# Side-chain changes in a nanobody against a calcineurin-like phosphoesterase

The target was a calcineurin-like phosphoesterase domain-containing protein from Roseobacteraceae, possibly just one domain of it. Nothing was tested at the bench: all structures and effects on binding were computed.

Target sequence: MKTWLIGCAHFGHWGIYKFTRDNGERLRPYADNPEDGDAYLMQRWQETIAPDDKVYVMGDVCISKKSLQLLEGLNGRLTLIKGNHDRFKLRDYLPYFDDILAEKEVAGCILSHRPIHPGSLPRHCFGNIHAHTHDRFVMMETAHGSVRDPRYFNTCVEVCDFRPVLLQTATNELARLNPKPPEKD

Starting nanobody (VHH): QVQLVESGGGLVQAGGSLRLSCAASESFSSIAAMGWFRQAPGPEREFVATITWRLDLTYYRNSVKGRFTISRDNAKNTVYLQMNNMKPEDTAVYYCAAIARSHLGSSNRYAYWGQGTQVTVSS

Predicted starting complex, target first:
């Protein structure tokens, strides 16, 4: 059994196929509409996730209520980390998800849909596994300019090769980049 | 309680064809999806194909695309797997599995599994 992360699938969303990155390339270059685009993402889901695997769905999963039906055949046990576009009534999600959470602490990291403000990151966590920002990253200012903040791992499909990411990959990277100081005896 | 019964397994020469069937022991309007999984010697069952009931969406493992076709008969709560151009690496025990709509949110979505049928592809 493996545990996976997938952020901002946006099933049933027409507009996302018109959005572009800062360099002018399309945000979702593989399709022009949700019928084709949803099928593309769902195929990559089914190829990656085994039927008994666990999946943290990092929010903004279905933009139209009808698109919830797409979840019916997907592999894995699904837990929703609720996002700002997951705005149907909770009863509409409950048939599809084992659990629905705002946040989750796992393996020394905190999972949330939006990046948590740096001042609110739990001190005991290595960092924050998040979605929401699509192709953009949380930045921090240094004496040498703006760089990616190493305390954040973006799970959006746009930066994860349009496929699920192993939880252990994300937690290992955050732990490597943000080691905790040794505890005093 | 729903039981799944597979049939159609057996021995086939490389390049040959087999058709597997999987029937639910009772009809219920609550099927969300059915699929085929296989296990060769080793610890892991691997995904082969899935079909959804409401939207008739099909998904295939990349290694079987173009060779295998999943289909269904809604009236009989039956799913089929047509396996063409078979290869020795297709040798496995094939399992049918189902997701009941009431189990979509459960910790074990594929709650119903058949007993398996052996498929052997000889060279």
């Amino acid at each position: 059994m493996k545990t996976w992360l997938i952020g901002c699938a946006h099933f049933g969303h027409w507009g996302i196929y018109k959005f572009t990155r800062d360099n002018g390339e399309r945000l979702r270059p593989y399709a022009d509409n949700p019928e084709d685009g949803d099928a593309y993402l769902m195929q990559r889901w089914q190829e990656t996730i085994a039927p008994d695997d666990k999946v943290y769905v990092m929010g903004d999963v279905c933009i139209s209520k009808k698109s919830l039906q797409l979840l019916e055949g997907l592999n894995g046990r699904l837990t929703l980390i609720k996002g700002n576009h997951d705005r149907f009534k909770l009863r509409d999600y409950l048939p599809y998800f084992d659990d629905i959470l705002a946040e989750k602490e796992v393996a020394g990291c905190i999972l949330s849909h939006r990046p948590i403000h740096p001042g609110s990151l739990p001190r005991h966590c290595f960092g924050n596994i998040h979605a929401h920002t699509h192709d953009r990253f949380v930045m921090m200012e240094t004496a040498h300019g703006s760089v990616r903040d190493p305390r954040y791992f973006n799970t959006c499909v746009e930066v994860c090769d349009f496929r699920p990411v192993l939880l252990q990959t994300a937690t290992n990277e955050l732990a490597r980049l943000n080691p905790k100081p040794p505890e005093k005896d | 309680q729903v039981q799944l019964v597979e049939s159609g397994g057996g021995l086939v020469q490389a390049g040959g064809s087999l058709r597997l069937s999987c029937a639910a022991s009772e009809s219920f309007s609550s099927i969300a999806a059915m699929g085929w999984f296989r296990q060769a010697p080793g610890p892991e069952r691997e995904f082969v194909a899935t079909i959804t009931w409401r939207l008739d969406l099909t998904y295939y493992r990349n290694s079987v695309k173009g060779r295998f076709t999943i289909s269904r008969d809604n009236a009989k709560n039956t799913v089929y797997l047509q396996m063409n151009n078979m290869k020795p690496e297709d040798t496995a025990v094939y399992y049918c599995a189902a997701i009941a709509r009431s189990h979509l949110g459960s910790s074990n979505r594929y709650a119903y599994w058949g007993q398996g049928t052996q498929v052997t592809v000889s060279s």

Residues are numbered sequentially along each chain, not by an antibody scheme.

The starting design sat across two helical stretches of the target and nearby loops. Its Phe47, Tyr59, Tyr60 and Asn62 met the helix running through target Met42, Gln43, Gln46 and Glu47. On the other stretch, binder Arg54 and Arg101 formed salt bridges with target Glu72. In CDR3, Arg109 hydrogen-bonded to the target backbone at Leu71, Glu72 and Leu74, while binder Phe37 and Tyr110 lay against target Pro51.

Each variant was built on the best design so far, called the working design, and compared with it.

## 1. Position 99

For this binder, changing isoleucine 99 to phenylalanine was predicted to hinder binding. In CDR3, Ile99 had only grazed target Glu72 and Gly73, whereas the ring rested on Pro51, and the pose shifted. Binder Glu44 gained a salt bridge to target Lys2, but Arg54 left target Gln69 and Leu104 left Glu72. The bulkier side chain may have levered the binder away from that helix, and it was dropped.

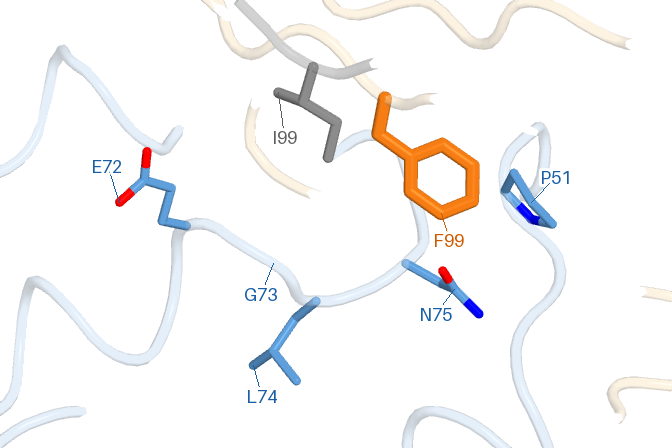
Isoleucine 99 (old, gray) to phenylalanine (new, orange), with target Pro51 and Glu72 to Asn75 in blue. Here and below, any dashes link polar atoms that lie close in one sampled model; only those that persist from model to model count as bonds in the text.

## 2. Position 59

For the tyrosine 59 to phenylalanine variant, predicted binding improved. This CDR2 ring kept its contacts with target Met42 and Gln46 and added Gln43. Burying a hydroxyl without a good partner is costly, so a plain ring may have fitted better against the methionine and the glutamines' hydrocarbon portions. Phe59 entered the working design.

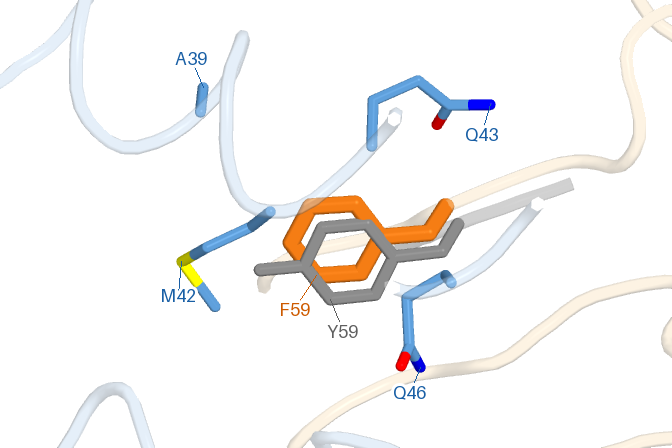
Tyrosine 59 to phenylalanine, with target Ala39, Met42, Gln43 and Gln46.

## 3. Position 32

The binder with alanine 32 changed to proline underperformed the working design in the prediction. In CDR1, proline made fuller contact with target Glu72. However, binder Leu104 lost Glu72 and Tyr96, and Gly105 lost its backbone hydrogen bond to target Pro95. These CDR3 losses may have outweighed the local gain, and Ala32 stayed.

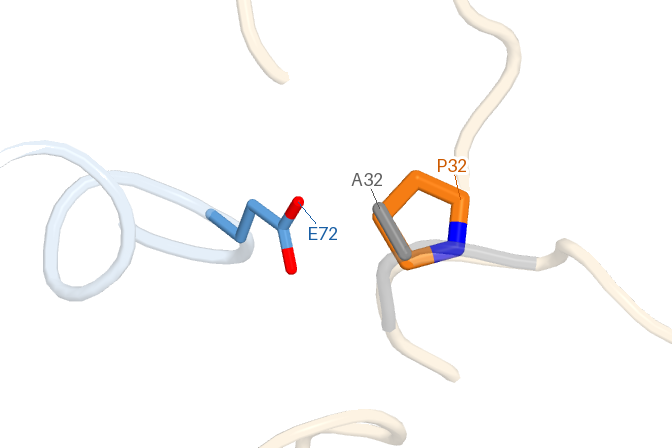
Alanine 32 to proline, beside target Glu72.

## 4. Positions 32, 103 and 110

The sequence containing alanine 32 to proline, histidine 103 to threonine and tyrosine 110 to leucine was computed to bind far more tightly. Pro32 again leaned on target Glu72. Neither residue at CDR3 position 103 touched the target consistently, and Leu110 gave up the tyrosine's contact with Pro51.

Binder Ala33 and Thr52 settled against target Gly73, and Phe47 reached Glu47, although Asn62 lost its hydrogen bond to Glu47 and Leu104 again lost Glu72 and Tyr96. Since proline alone had done worse, the gain presumably needed one or both CDR3 changes, perhaps to reseat the loop. No single change could be credited, and all three were carried forward.

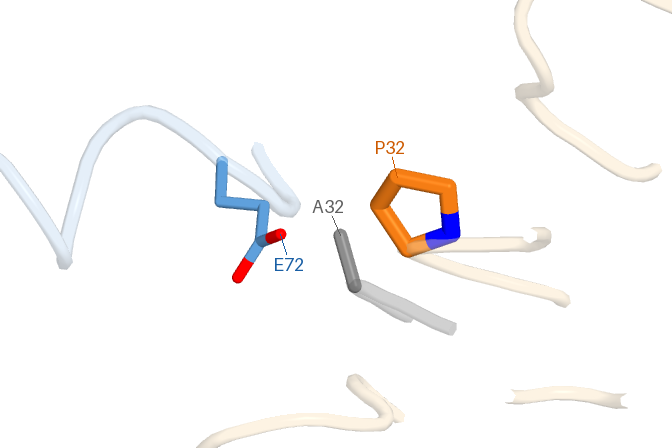
Alanine 32 to proline in the combined variant, beside target Glu72.

## 5. Position 59

With phenylalanine 59 changed back to tyrosine, the binder was expected to bind less readily. The ring still met target Met42, Gln43 and Gln46, but neighboring binder Leu57 lost Met42. Tyrosine had now trailed in two backgrounds, suggesting that its hydroxyl suited this patch poorly. Phe59 stayed.

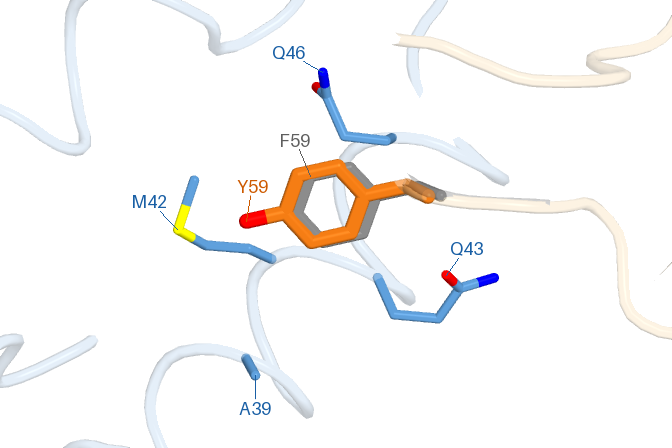
Phenylalanine 59 to tyrosine, with target Ala39, Met42, Gln43 and Gln46.

## 6. Position 56

For this binder, aspartate 56 to asparagine was neutral for predicted binding. Neither side chain at this CDR2 position had lasting contact with the target, which probably explained why removing the charge mattered little. Asp56 was retained.

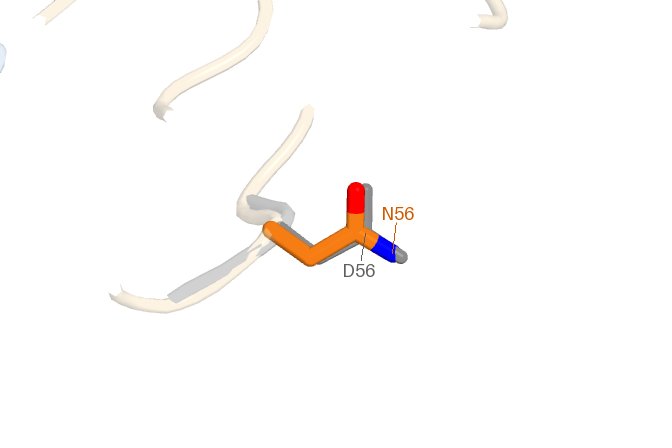
Aspartate 56 to asparagine, with no target residue near enough to draw.

## 7. Positions 101, 109 and 111

For the variant with arginine 101 to tyrosine, arginine 109 to leucine and alanine 111 to phenylalanine, predicted binding deteriorated sharply. The variant could not be placed reliably on the target, so its contacts were unknown.

Beforehand, in CDR3, Arg101 had brushed target Pro95, Arg109 had hydrogen-bonded to the backbone of Leu71 and Glu72, and Ala111 had fitted against Pro51 and Asp52. A leucine side chain cannot donate hydrogen bonds, and phenylalanine may have crowded the alanine's site. The causes could not be separated, and the variant was discarded.

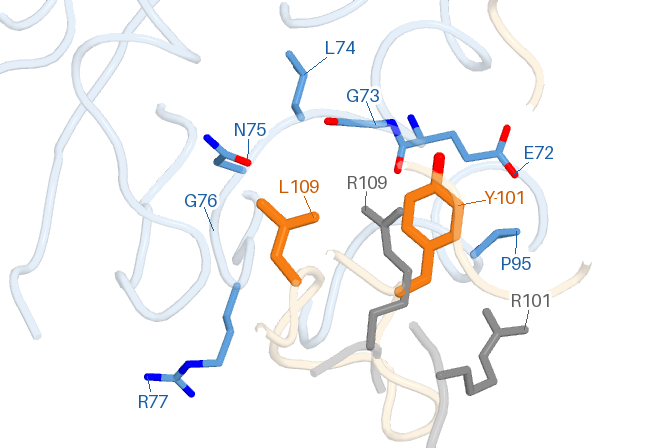
Arginine 109 to leucine and arginine 101 to tyrosine, laid onto the earlier design's pose, with target Glu72 to Arg77 and Pro95.

## 8. Position 108

The binder with asparagine 108 changed to lysine roughly matched the working design in predicted binding. Both residues at this CDR3 position lay against target Asp98. The added positive charge formed no salt bridge with it, and Asn108 stayed.

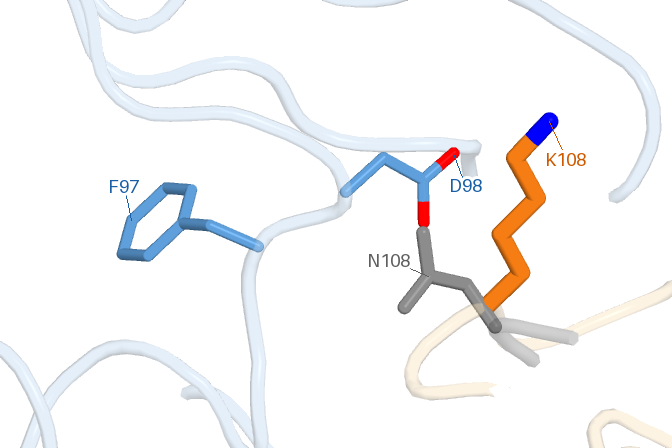
Asparagine 108 to lysine, with target Phe97 and Asp98.

## 9. Positions 54, 59 and 109

The sequence containing arginine 54 to lysine, phenylalanine 59 to alanine and arginine 109 to lysine was modelled to bind far more loosely. In CDR2, Lys54 formed a salt bridge with target Glu72, which Arg54 had only skimmed in the working design. Ala59 lost target Met42 and scarcely reached Gln43 and Gln46. Lys109 bonded to the target backbone at Leu71 and Leu74 instead of Leu71 and Glu72.

Losing the ring was a plausible cause, as was losing arginine's broad, flat hydrogen-bonding group at 109. Neither was isolated, and none of the changes was kept.

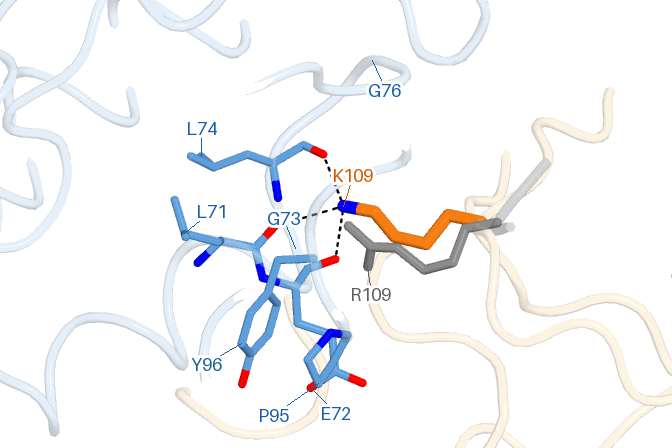
Arginine 109 to lysine, with target residues including Leu71, Glu72 and Leu74.

## 10. Position 111

After alanine 111 was changed to arginine, the binder was predicted to bind much less readily. Alanine had nestled against target Pro51 and Asp52. Arginine touched Pro51 and Asn75 and hydrogen-bonded to the backbone of Pro51, Leu74 and Gly76, while binder Thr52 lost target Gly73.

The added bonds did not explain the result. Possibly, confining a long, charged side chain here cost more than they returned. Ala111 stayed.

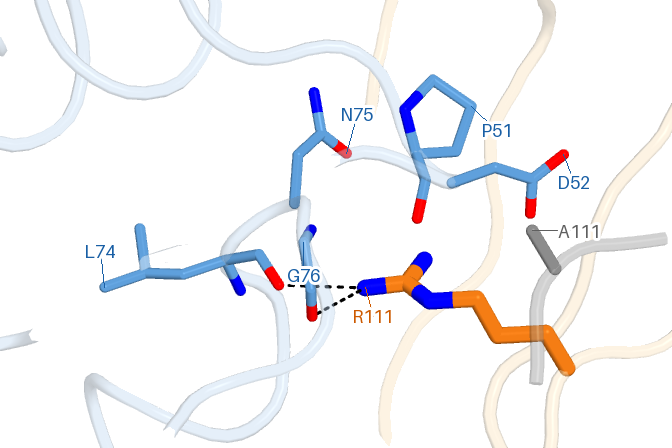
Alanine 111 to arginine, with target Pro51, Asp52, Leu74, Asn75 and Gly76.

## 11. Position 33

For this binder, alanine 33 to asparagine made little difference to computed binding. The CDR1 residue still touched target Gly73 and added hydrogen bonds to its backbone and to Asn75. These may only have repaid the cost of stripping water from the amide. Ala33 was retained.

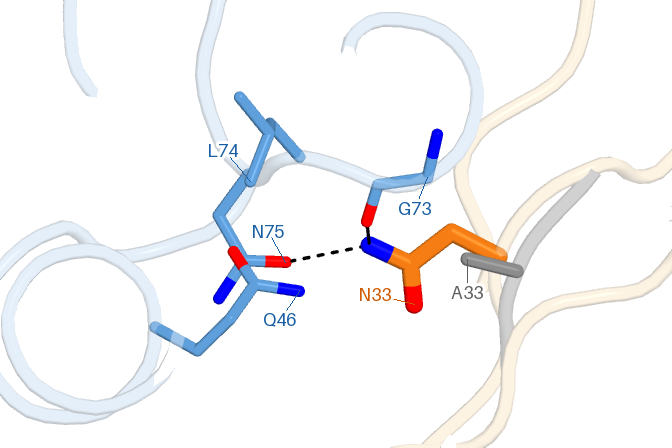
Alanine 33 to asparagine, with target Gln46, Gly73, Leu74 and Asn75.

## 12. Position 108

For the asparagine 108 to aspartate variant, predicted binding remained about the same. Contact with target Asp98 persisted, now with two negative charges close together. As lysine had also been neutral, charge seemed unimportant here, perhaps because water screened it. Asn108 stayed.

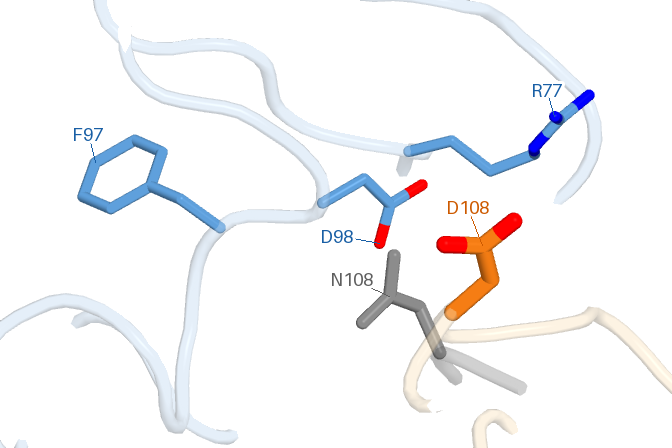
Asparagine 108 to aspartate, with target Arg77, Phe97 and Asp98.

## 13. Position 53

The binder with tryptophan 53 changed to leucine was predicted to outbind the working design. Neither residue at this CDR2 position made sustained target contact. The new interactions arose in CDR3, where Ser107 hydrogen-bonded to target Asp98, and Asn108 to the backbone of Leu94 and Pro95. The effect appeared indirect, perhaps because a smaller side chain let the loops settle differently. Leu53 joined the working design.

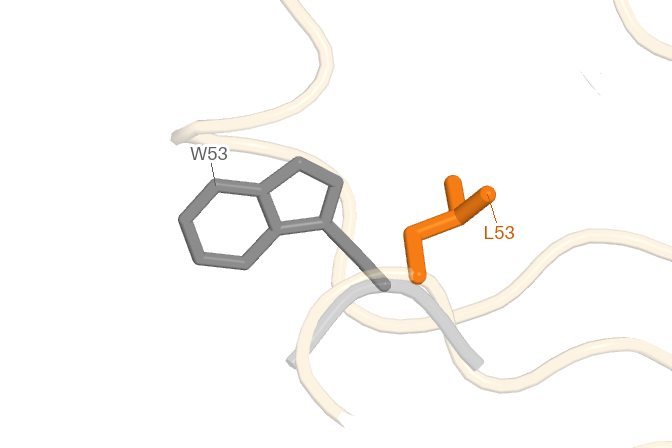
Tryptophan 53 to leucine, with no target residue within drawing range.

## 14. Position 32

The sequence containing proline 32 to lysine was expected to bind about as tightly as the working design. Like proline, lysine rested against target Glu72, and it formed no salt bridge. Proline's rigidity therefore seemed dispensable in this background, though Pro32 was kept.

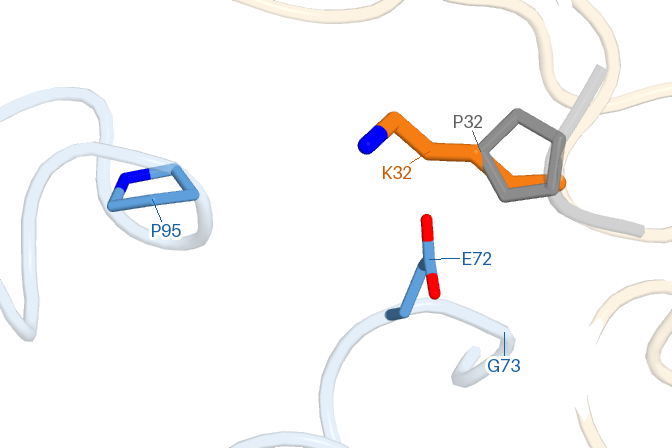
Proline 32 to lysine, with target Glu72, Gly73 and Pro95.

## 15. Position 106

With serine 106 changed to asparagine, the modelled binder bound much as before. Both small polar residues at this CDR3 position only grazed target Asp98, so there was probably little to gain or lose. Ser106 stayed.

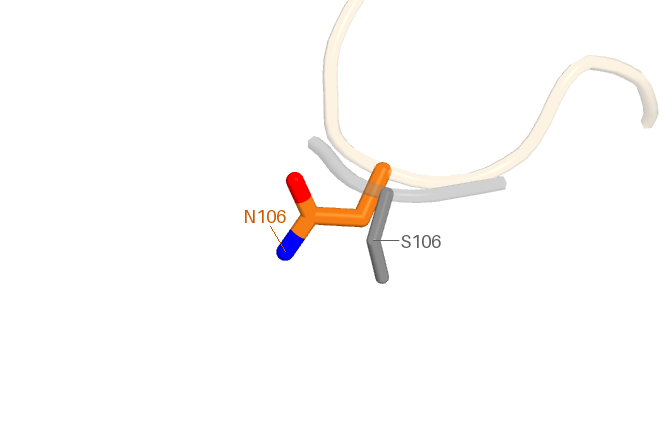
Serine 106 to asparagine, with no target residue close enough to show.

## 16. Position 101

For this binder, arginine 101 to lysine left predicted binding essentially unchanged. In the current working design, Arg101 formed a salt bridge with target Glu72, and lysine preserved it. Either positive group apparently served, and Arg101 was retained.

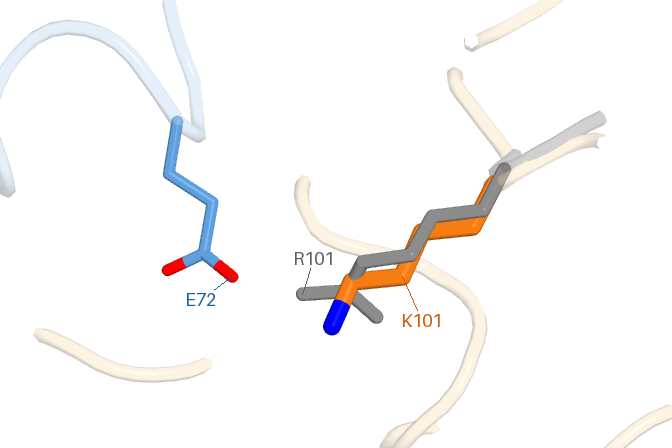
Arginine 101 to lysine, beside target Glu72.

## The final design

The best design was variant 13, which carried Pro32, Leu53, Phe59, Thr103 and Leu110. It was predicted to bind far better than the start, with a confidently modelled interface.

Final sequence: QVQLVESGGGLVQAGGSLRLSCAASESFSSIPAMGWFRQAPGPEREFVATITLRLDLTFYRNSVKGRFTISRDNAKNTVYLQMNNMKPEDTAVYYCAAIARSTLGSSNRLAYWGQGTQVTVSS

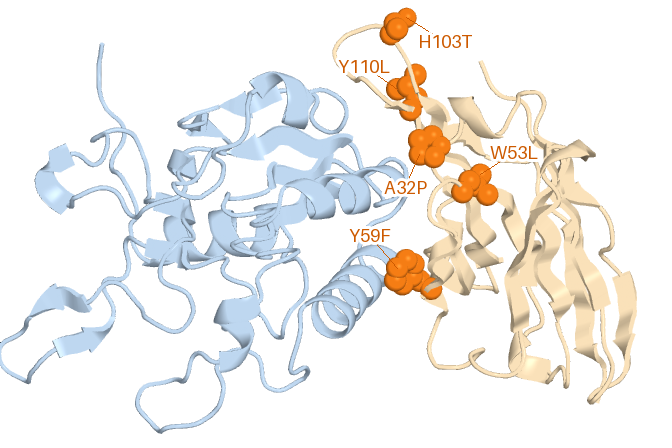
The whole final complex, with the target pale blue, the binder pale orange and side chains that differ from the start as orange spheres.

## What this target wants from a binder

On the helix bearing target Met42, Gln43 and Gln46, the predictions favored nonpolar cover: phenylalanine rather than tyrosine at binder position 59, flanked by Leu57 and Phe47.

Target Glu72 paired with positive charges at binder positions 54 and 101, and lysine served at 101. Arg109 hydrogen-bonded to the target backbone at Leu71, Glu72, Leu74 and Gly76. It seemed worth preserving, although it was only ever replaced alongside other changes. Binder Ser107 and Asn108 supplied hydrogen bonds from target Leu94 to Asp98, with no evident charge preference at 108.

Near target Pro51, the predictions favored keeping Ala111 and Ile99 and avoiding the bulkier arginine at 111 or phenylalanine at 99. Away from direct contact, they favored leucine over tryptophan at 53, and Thr103 and Leu110 as a set with Pro32. The swaps tried at 33, 56 and 106 were tolerated, and extra hydrogen bonds alone did not guarantee stronger predicted binding.